The target is a bacterial cupin domain-containing protein.

Target sequence: MTYTPHEGPPETELQQTETGKRAAGPGWFVVNAREAPWERLEGGGQATLLEPKQHRFEQLGVNVHVLSPGEPSTKYHGESAQEGFLVISGECTLLVEGAERTLRAWDFFHCPAWTHHAIVGAGDGPCAIVMIGHRPDEEIDYPADPAAASYGAAADPPTNSGREAYADWPESAEVAYQEGWLPQVNRG

Starting nanobody, numbered sequentially along the chain: EVQLVESGGGLVQPGGSLRLSCAASGGTFSSYIIGWFRQAPGKEREFVAAIHPKYGGTAYADSVKGRFTISADNSKNTAYLQMNSLKPEDTAVYYCAKLDFGLYSDWGQGTLVTVSS

Backbone model:
């Protein structure tokens, strides 16, 4: 017998803050996205803050973004890490390597390393997207892109620095979930 | 603080055109996304079109694509909605608002558009 057991981590407790419930430690937890804190960016939508402040997820970053029509999620960029994007509800426009694609609920975008992209809300109302990224994500590129620039979502000049790329966006703010961002639950 | 006022509504025949205006007062709107919405009697308010006045990017609801064009004149702090090929189902009160922290706010009083023979 060559079985080597591994101990699982303990459950970490959620701490209620002014903006939502947030885990404080590295153990496992369950949180409803409607009860988690969110980060709001002017012109950049809002995203969940699921990770504990001092215990980033080590292998996968995960958040839920919500975008109003015309609202970009990020600057146009590519990373050394693979990403995946699943649209949960609504519609968005994917700007990707010079192409545009309309994404709707249950569309999935596979984003290998160095695929340059940005996502902009579209359609008739909010778009909700699960965004997943591999870690480590140590390198990033913010090139110019005319389509993304029309939404304020391209670096000018191009850069590898997030600080430089986002210098023209206001600072983000932590906010509580606001009704209307995500589709209603338990309605059939 | 920016206050938005809609104008340009009226009665128009099917197939006709109309241009709505959304004028800012008390400040500038160029740093905000400006959106047009409409509400027909007995229906929920629905998104029509949005523009980034500073950067020029636009978004349109599927029901109006190809017929409506949103634009902005930053020197006049005004957004416009050019509505062509109007249909009876476009009849509604049209509102403009600014996007602020992921929600549209600072709604105007609305301007009525009636598309009828």
């Amino acid at each position: 017998m060559t079985y080597t057991p591994h101990e699982g981590p303990p459950e970490t407790e959620l701490q209620q803050t002014e903006t939502g419930k947030r885990a404080a430690g590295p153990g496992w937890f369950v949180v409803n996205a409607r009860e988690a804190p969110w980060e709001r960016l002017e012109g950049g939508g809002q995203a969940t803050l699921l990770e504990p402040k001092q215990h980033r997820f080590e292998q996968l970053g995960v958040n839920v973004h919500v975008l109003s029509p015309g609202e970009p999620s990020t600057k146009y960029h590519g990373e050394s890490a693979q990403e995946g994007f699943l649209v949960i509800s609504g519609e968005c426009t994917l700007l990707v390597e010079g192409a545009e694609r309309t994404l709707r609920a249950w569309d999935f975008f596979h984003c290998p390393a160095w695929t340059h992209h940005a996502i902009v809300g579209a359609g008739d109302g909010p778009c909700a997207i699960v965004m997943i990224g591999h870690r480590p994500d140590e390198e990033i590129d913010y090139p110019a892109d005319p389509a993304a620039a029309s939404y304020g979502a391209a670096a000018d000049p191009p850069t590898n620095s997030g600080r430089e790329a986002y210098a023209d966006w206001p600072e983000s703010a932590e906010v509580a979930y606001q009704e209307g961002w995500l589709p209603q639950v338990n309605r059939g | 603080e920016v206050q938005l006022v809609e104008s340009g509504g009226g009665l128009v025949q099917p197939g006709g055109s109309l241009r709505l205006s959304c004028a800012a007062s008390g400040g500038t709107f160029s740093s905000y996304i400006i959106g047009w919405f409409r509400q027909a009697p007995g229906k929920e308010r629905e998104f029509v079109a949005a523009i980034h006045p500073k950067y020029g990017g636009t978004a349109y609801a599927d029901s109006v694509k190809g017929r409506f064009t949103i634009s902005a004149d930053n020197s006049k702090n005004t957004a416009y909605l050019q509505m062509n090929s109007l249909k009876p189902e476009d009849t509604a009160v049209y509102y403009c608002a600014k996007l602020d922290f992921g929600l549209y706010s600072d709604w105007g009083q609305g301007t009525l558009v009636t598309v009828s023979s």

All structures here are computed, and every effect on binding is a judgment drawn from how a prediction model rates the interface, with nothing measured.

Round 1 makes the mutation I33H in CDR1 of the starting nanobody, the first parent. I33 packs against E71, in the target loop that runs from S68 to P72. Predicted affinity is lower, and the mutation is dropped. The variant has no reliably modelled binding mode, so its contacts cannot be read. Histidine is more polar than isoleucine and may be a poorer partner for the nonpolar stem of the glutamate side chain.

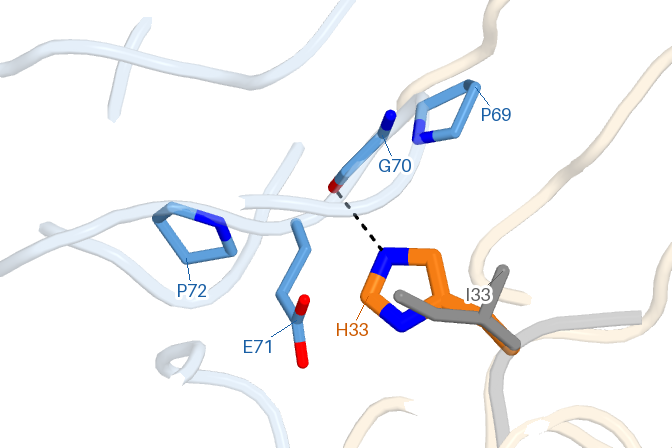
I33H beside target residues P69, G70, E71 and P72, with the old side chain in gray, the new one in orange and the target's residues in blue. Only one of the repeated predictions is pictured each time, with dashes for its possible hydrogen bonds; only those that persist from model to model count as bonds in the text.

Round 2 pairs F101G with S105D, both in CDR3. F101 rests against the target's R40, while S105 has no consistent contact. The pair is computed to be unfavorable, and the parent stays. The model cannot place this variant with confidence. Glycine removes a packing side chain and loosens the loop, while aspartate adds negative charge against an acidic target, so either could be responsible.

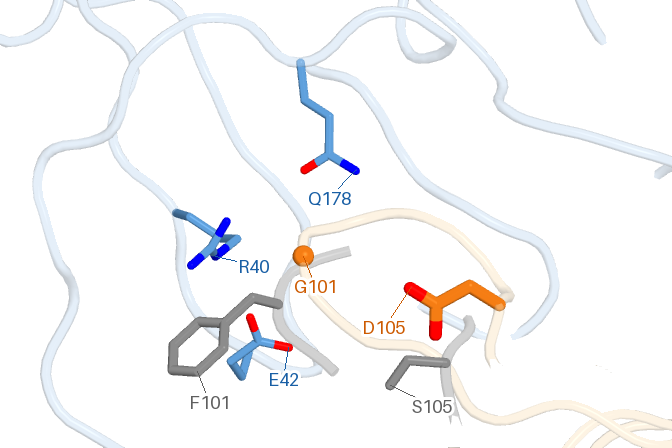
F101G and S105D, shown with target residues R40, E42 and Q178.

Round 3 tests G102K in CDR3, where the glycine's backbone hydrogen bonds to the target's S68. Predicted affinity is much lower, so G102 is kept. No dependable complex emerges. A backbone hydrogen bond requires the main chain to come close to the target, and there may be no room for a long side chain, however attractive a positive charge might seem near the target's E71.

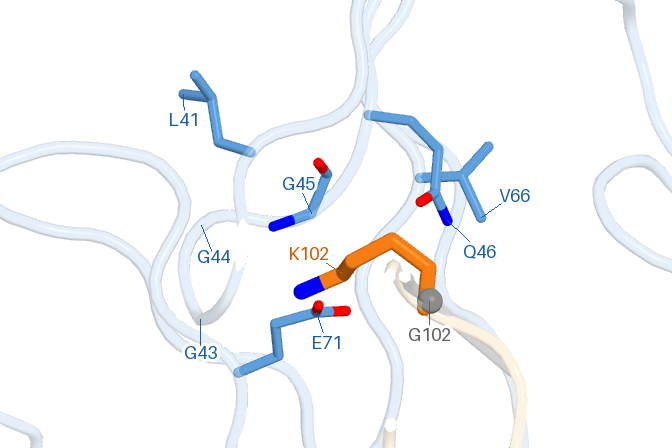
G102K overlaid on the parent's pose, near target residues G45, Q46, V66 and E71.

In round 4 the mutation is H52L, at a CDR2 residue that only grazes the target's Y151. It is computed to be strongly unfavorable and is discarded. The variant's placement is uncertain, and so light a contact does not explain so large an effect. The histidine may help to shape CDR2.

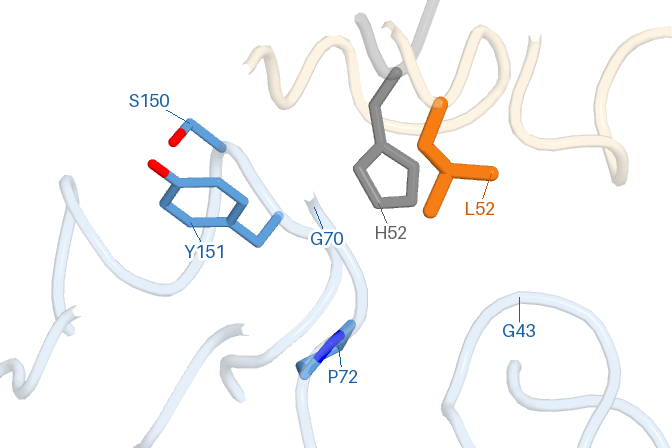
H52L, shown with target residues G70, P72, S150 and Y151.

Round 5 combines L99R and F101N in CDR3. L99 packs against the target's S68 and E71, and F101 against its R40. Predicted affinity falls sharply, leaving the parent unchanged. The model finds no convincing arrangement for the complex. Two hydrophobic side chains have become polar at once, which probably costs packing, though their separate effects are unknown.

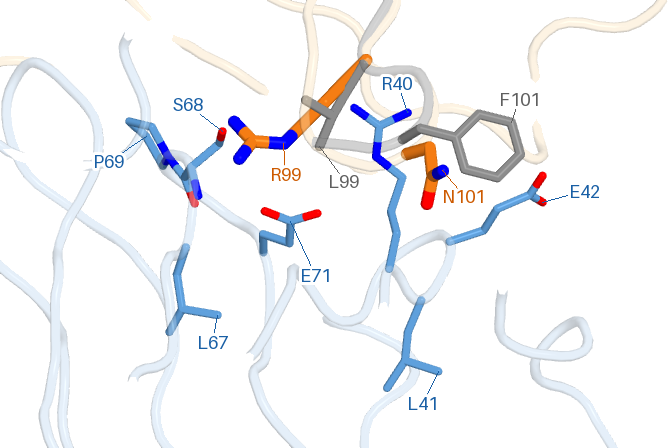
L99R and F101N overlaid on the parent's pose, near target residues R40, S68 and E71.

Round 6 adds a single methyl group to CDR2 with G57A. The backbone of G57 hydrogen bonds to the backbone of S150, in a target helix. The computed effect is highly unfavorable, and the glycine stays. Without a trustworthy model of the variant, the cause can only be inferred: the methyl may crowd the helix, or the loop may need backbone angles that glycine adopts more easily than alanine.

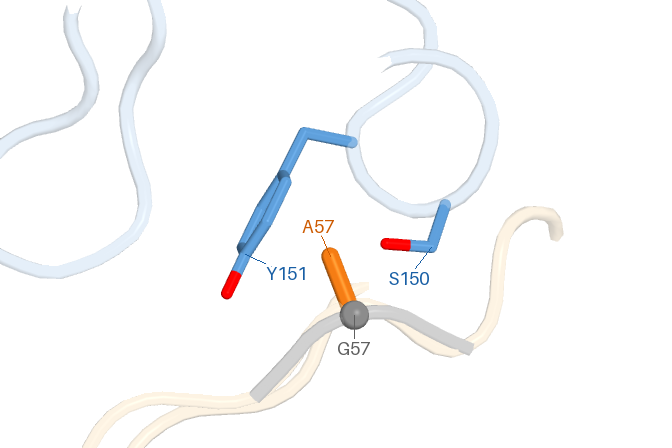
G57A overlaid on the parent's pose, next to target residues S150 and Y151.

Round 7 introduces Y55R in CDR2, where the tyrosine lies against the target's S150, Y151 and G152. Predicted affinity is much higher, and this variant becomes the parent. R55 reaches a different patch of the target, packing on G43 and W169 and hydrogen bonding to the backbone of G43. Arginine probably suits the spot because its flat, charged tip can both lie against a tryptophan and donate a hydrogen bond to a carbonyl.

The surrounding interface shifts too. The binder's I33 now touches G43, and its framework residue F47 trades packing on the target's D124 for a backbone hydrogen bond to it. Binder T58 gives up its hydrogen bond to Y151 and takes over from G57 as the backbone partner of S150. Some of the predicted gain may come from this reseating.

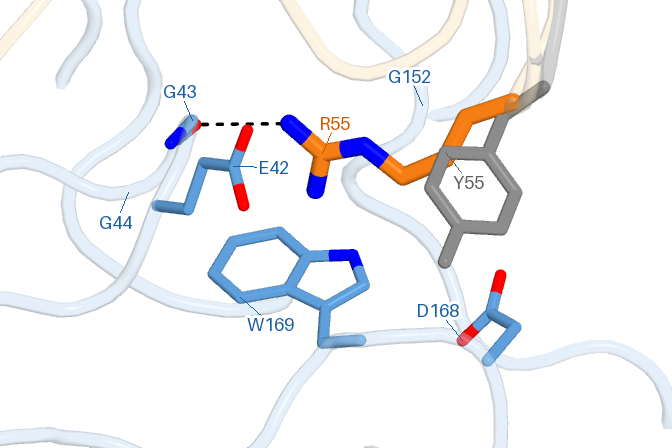
Y55R with the earlier binder overlaid on the variant's pose, near target residues G43, G152, D168 and W169.

Round 8 changes two CDR2 residues, with R55K and T58L. R55 contacts the target's G43 and W169, and T58 hydrogen bonds to the backbone of its S150. Together the mutations are computed to be very unfavorable, and neither is retained. No binding mode can be assigned with confidence. Lysine keeps the charge but lacks arginine's flat tip, and leucine lacks threonine's hydroxyl; either loss could matter.

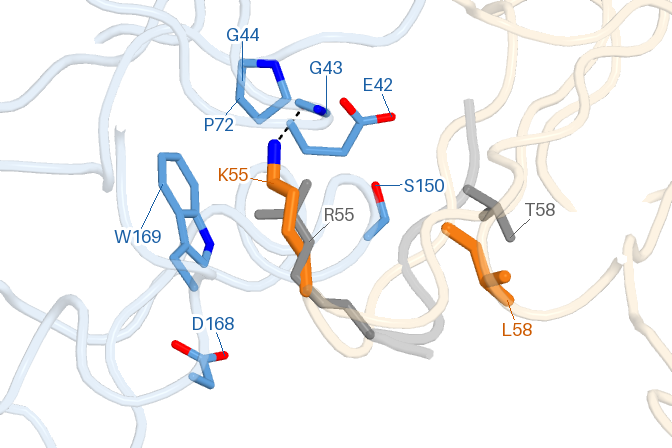
R55K and T58L, shown with target residues G43, S150 and W169.

Round 9 tries F101L in CDR3. In the current parent, F101 packs on the target's R40, V175 and Q178, and its backbone hydrogen bonds to W181. The mutation is computed to be strongly favorable and is carried forward. L101 keeps the backbone bond and the packing on Q178 but loses R40 and V175, and the binder's D100 now lies close to the like-charged target E42. These contacts do not explain the gain. Perhaps a smaller side chain lets CDR3 settle more easily while staying hydrophobic, unlike the glycine and asparagine tried earlier.

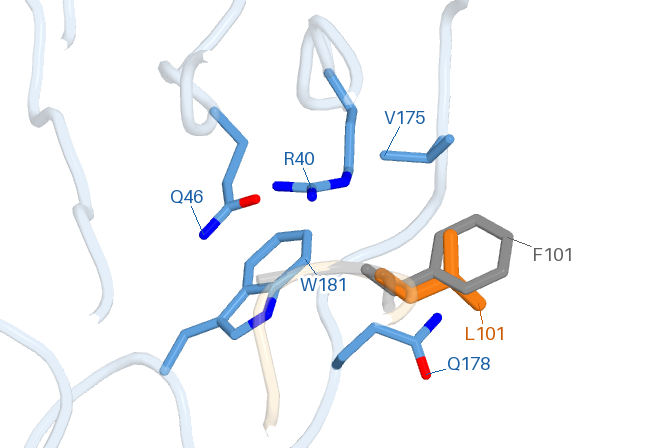
F101L, shown with target residues R40, V175, Q178 and W181.

Round 10 joins T58V in CDR2 with G102L in CDR3. Both original residues hydrogen bond through their backbones, T58 to the target's S150 and G102 to its S68. The result is a far lower predicted affinity, and the parent stands. The complex is no longer modelled reliably. Crowding at position 102 would agree with round 3, but valine also removes the hydroxyl at 58, so the cause is not isolated.

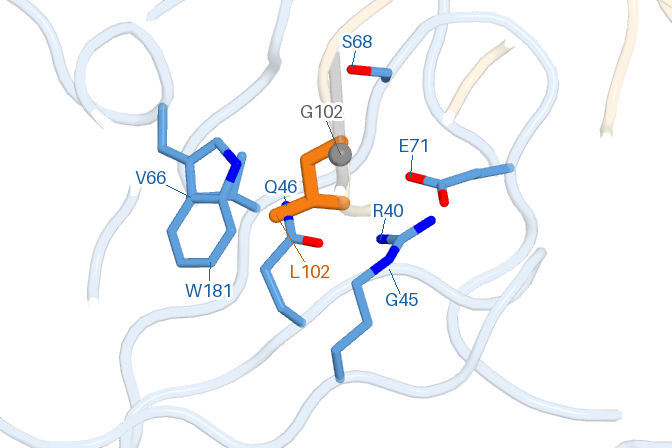
G102L overlaid on the parent's pose, near target residues Q46, V66, S68 and W181.

Round 11 makes Y104H in CDR3. Y104 packs on the target's P69 and hydrogen bonds to its backbone. This mutation is computed to be markedly unfavorable and is set aside. The variant has no well-defined position on the target. Aromatic rings pack well on proline, and histidine, with a smaller ring and a shorter reach, probably cannot supply both the packing and the hydrogen bond.

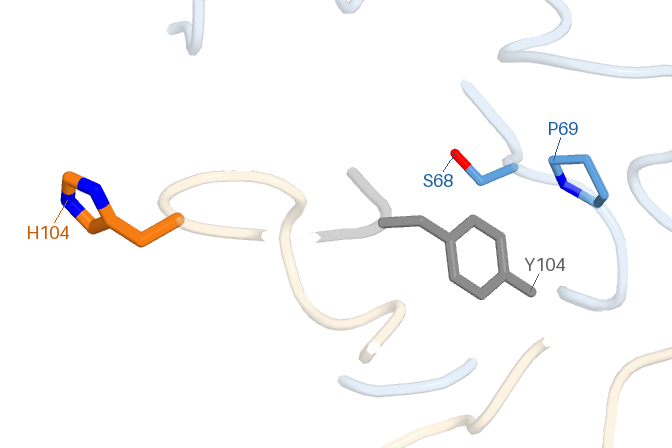
Y104H overlaid on the parent's pose, beside target residues S68 and P69.

Round 12 brings together I33Y in CDR1 and D100T in CDR3. I33 packs on the target's G43 and E71, while D100 sits near the negative charge of its E42. Predicted affinity is higher, and both mutations pass into the new parent. Y33 keeps the old contacts, extends over G70 and P72, and hydrogen bonds to the backbone of G70. T100 just brushes E42, and the binder's Y104 gains packing on the target's S68. Broader coverage of the loop and relief of charge repulsion are both plausible reasons, and this round cannot separate them.

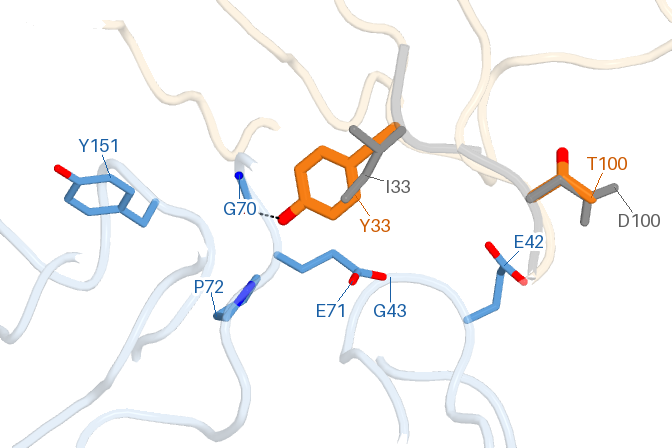
I33Y and D100T, shown with target residues E42, G43, G70, E71 and P72.

Round 13 tests S31P and Y33F in CDR1. S31 makes only glancing contact with the target's E42, and Y33 covers G43 and G70 through P72, with its hydrogen bond to G70. Predicted affinity is essentially unchanged, so the parent is retained. P31 is as peripheral as the serine was, and F33 keeps the packing but loses the hydrogen bond. Unless the proline offsets a loss, this suggests that a large, mostly nonpolar ring matters more at position 33 than the hydroxyl does.

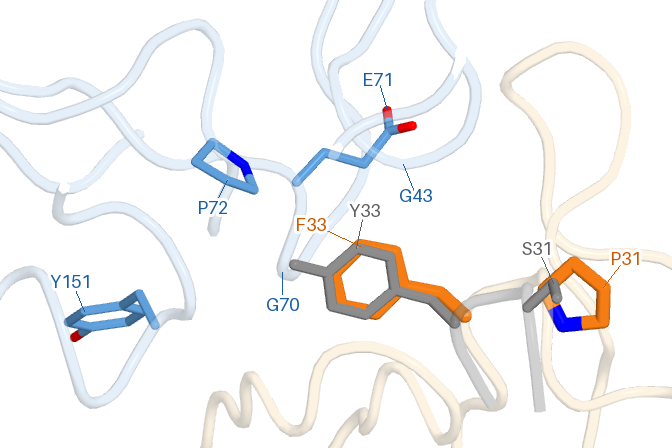
S31P and Y33F, shown with target residues G43, G70, E71 and P72.

Round 14 places L99Y in CDR3, where the leucine packs against the target's S68 and E71. Predicted affinity drops steeply, and the leucine remains. The model does not settle on a credible complex. Like the arginine in round 5, tyrosine is longer than leucine and polar at its tip, so the site may accept only a compact nonpolar group.

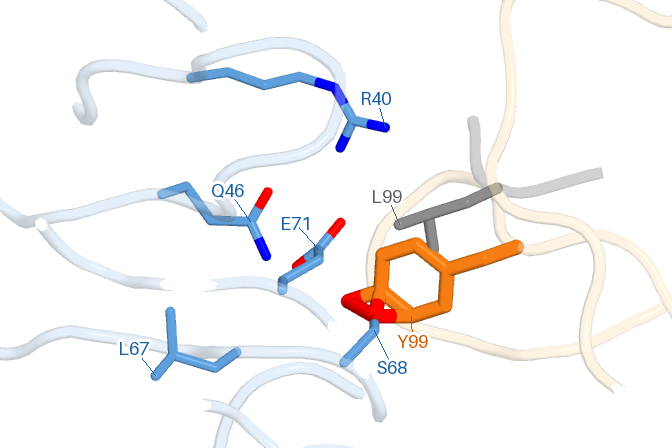
L99Y, shown with target residues R40, Q46, S68 and E71.

Round 15 examines R55F in CDR2. R55 hydrogen bonds to the backbone of the target's G43 and packs on its W169. The change is computed to be unfavorable, so arginine is kept. F55 packs on the target's D168, W169 and P170 but cannot make the hydrogen bond. Elsewhere, binder Y32 loses contact with target E42, Y33 with P72, and L99 with S68. The arginine's link to G43 seems to help seat the other loops in a way that aromatic packing does not.

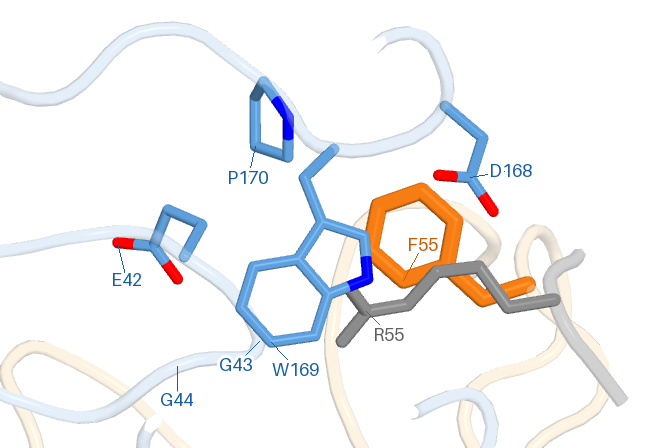
R55F, shown with target residues G43, D168, W169 and P170.

The best design is the parent from round 12, carrying I33Y, Y55R, D100T and F101L. Its interface is modelled with confidence, and its predicted affinity is much higher than that of the starting nanobody.

Final sequence: EVQLVESGGGLVQPGGSLRLSCAASGGTFSSYYIGWFRQAPGKEREFVAAIHPKRGGTAYADSVKGRFTISADNSKNTAYLQMNSLKPEDTAVYYCAKLTLGLYSDWGQGTLVTVSS

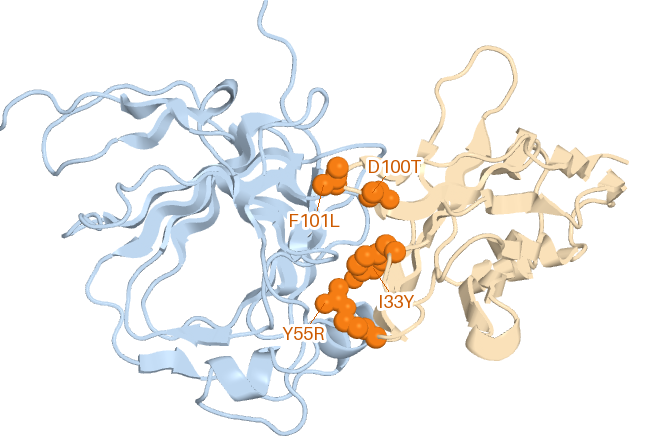
The whole final complex, with the target in pale blue, the binder in pale orange and the side chains that differ from the start as orange spheres.

For this target, the predictions favor a binder that closely surrounds the loop from S68 to P72. That means a large aromatic ring at binder position 33, a compact leucine at 99, glycine at 102 and tyrosine at 104. At position 55 they favor arginine, which links the target's G43 backbone and W169. Leucine is preferred to phenylalanine at 101, where the backbone hydrogen bonds to the target's W181 and the neighboring binder L103 packs on the same tryptophan.

Further support comes from binder T58 and A59 on the target's S150 and Y151, from framework F47 on its P69 and D124, and from a salt bridge between binder K65 and target E100. A neutral residue at binder position 100 appears to suit the nearby target E42, although it was tested only alongside I33Y.

The predictions argue against adding side chains at binder glycines 57 and 102, against long, polar-tipped residues at 99, and against histidine at 33 or 104. They also favor leaving H52 in place, even though it makes little contact with the target.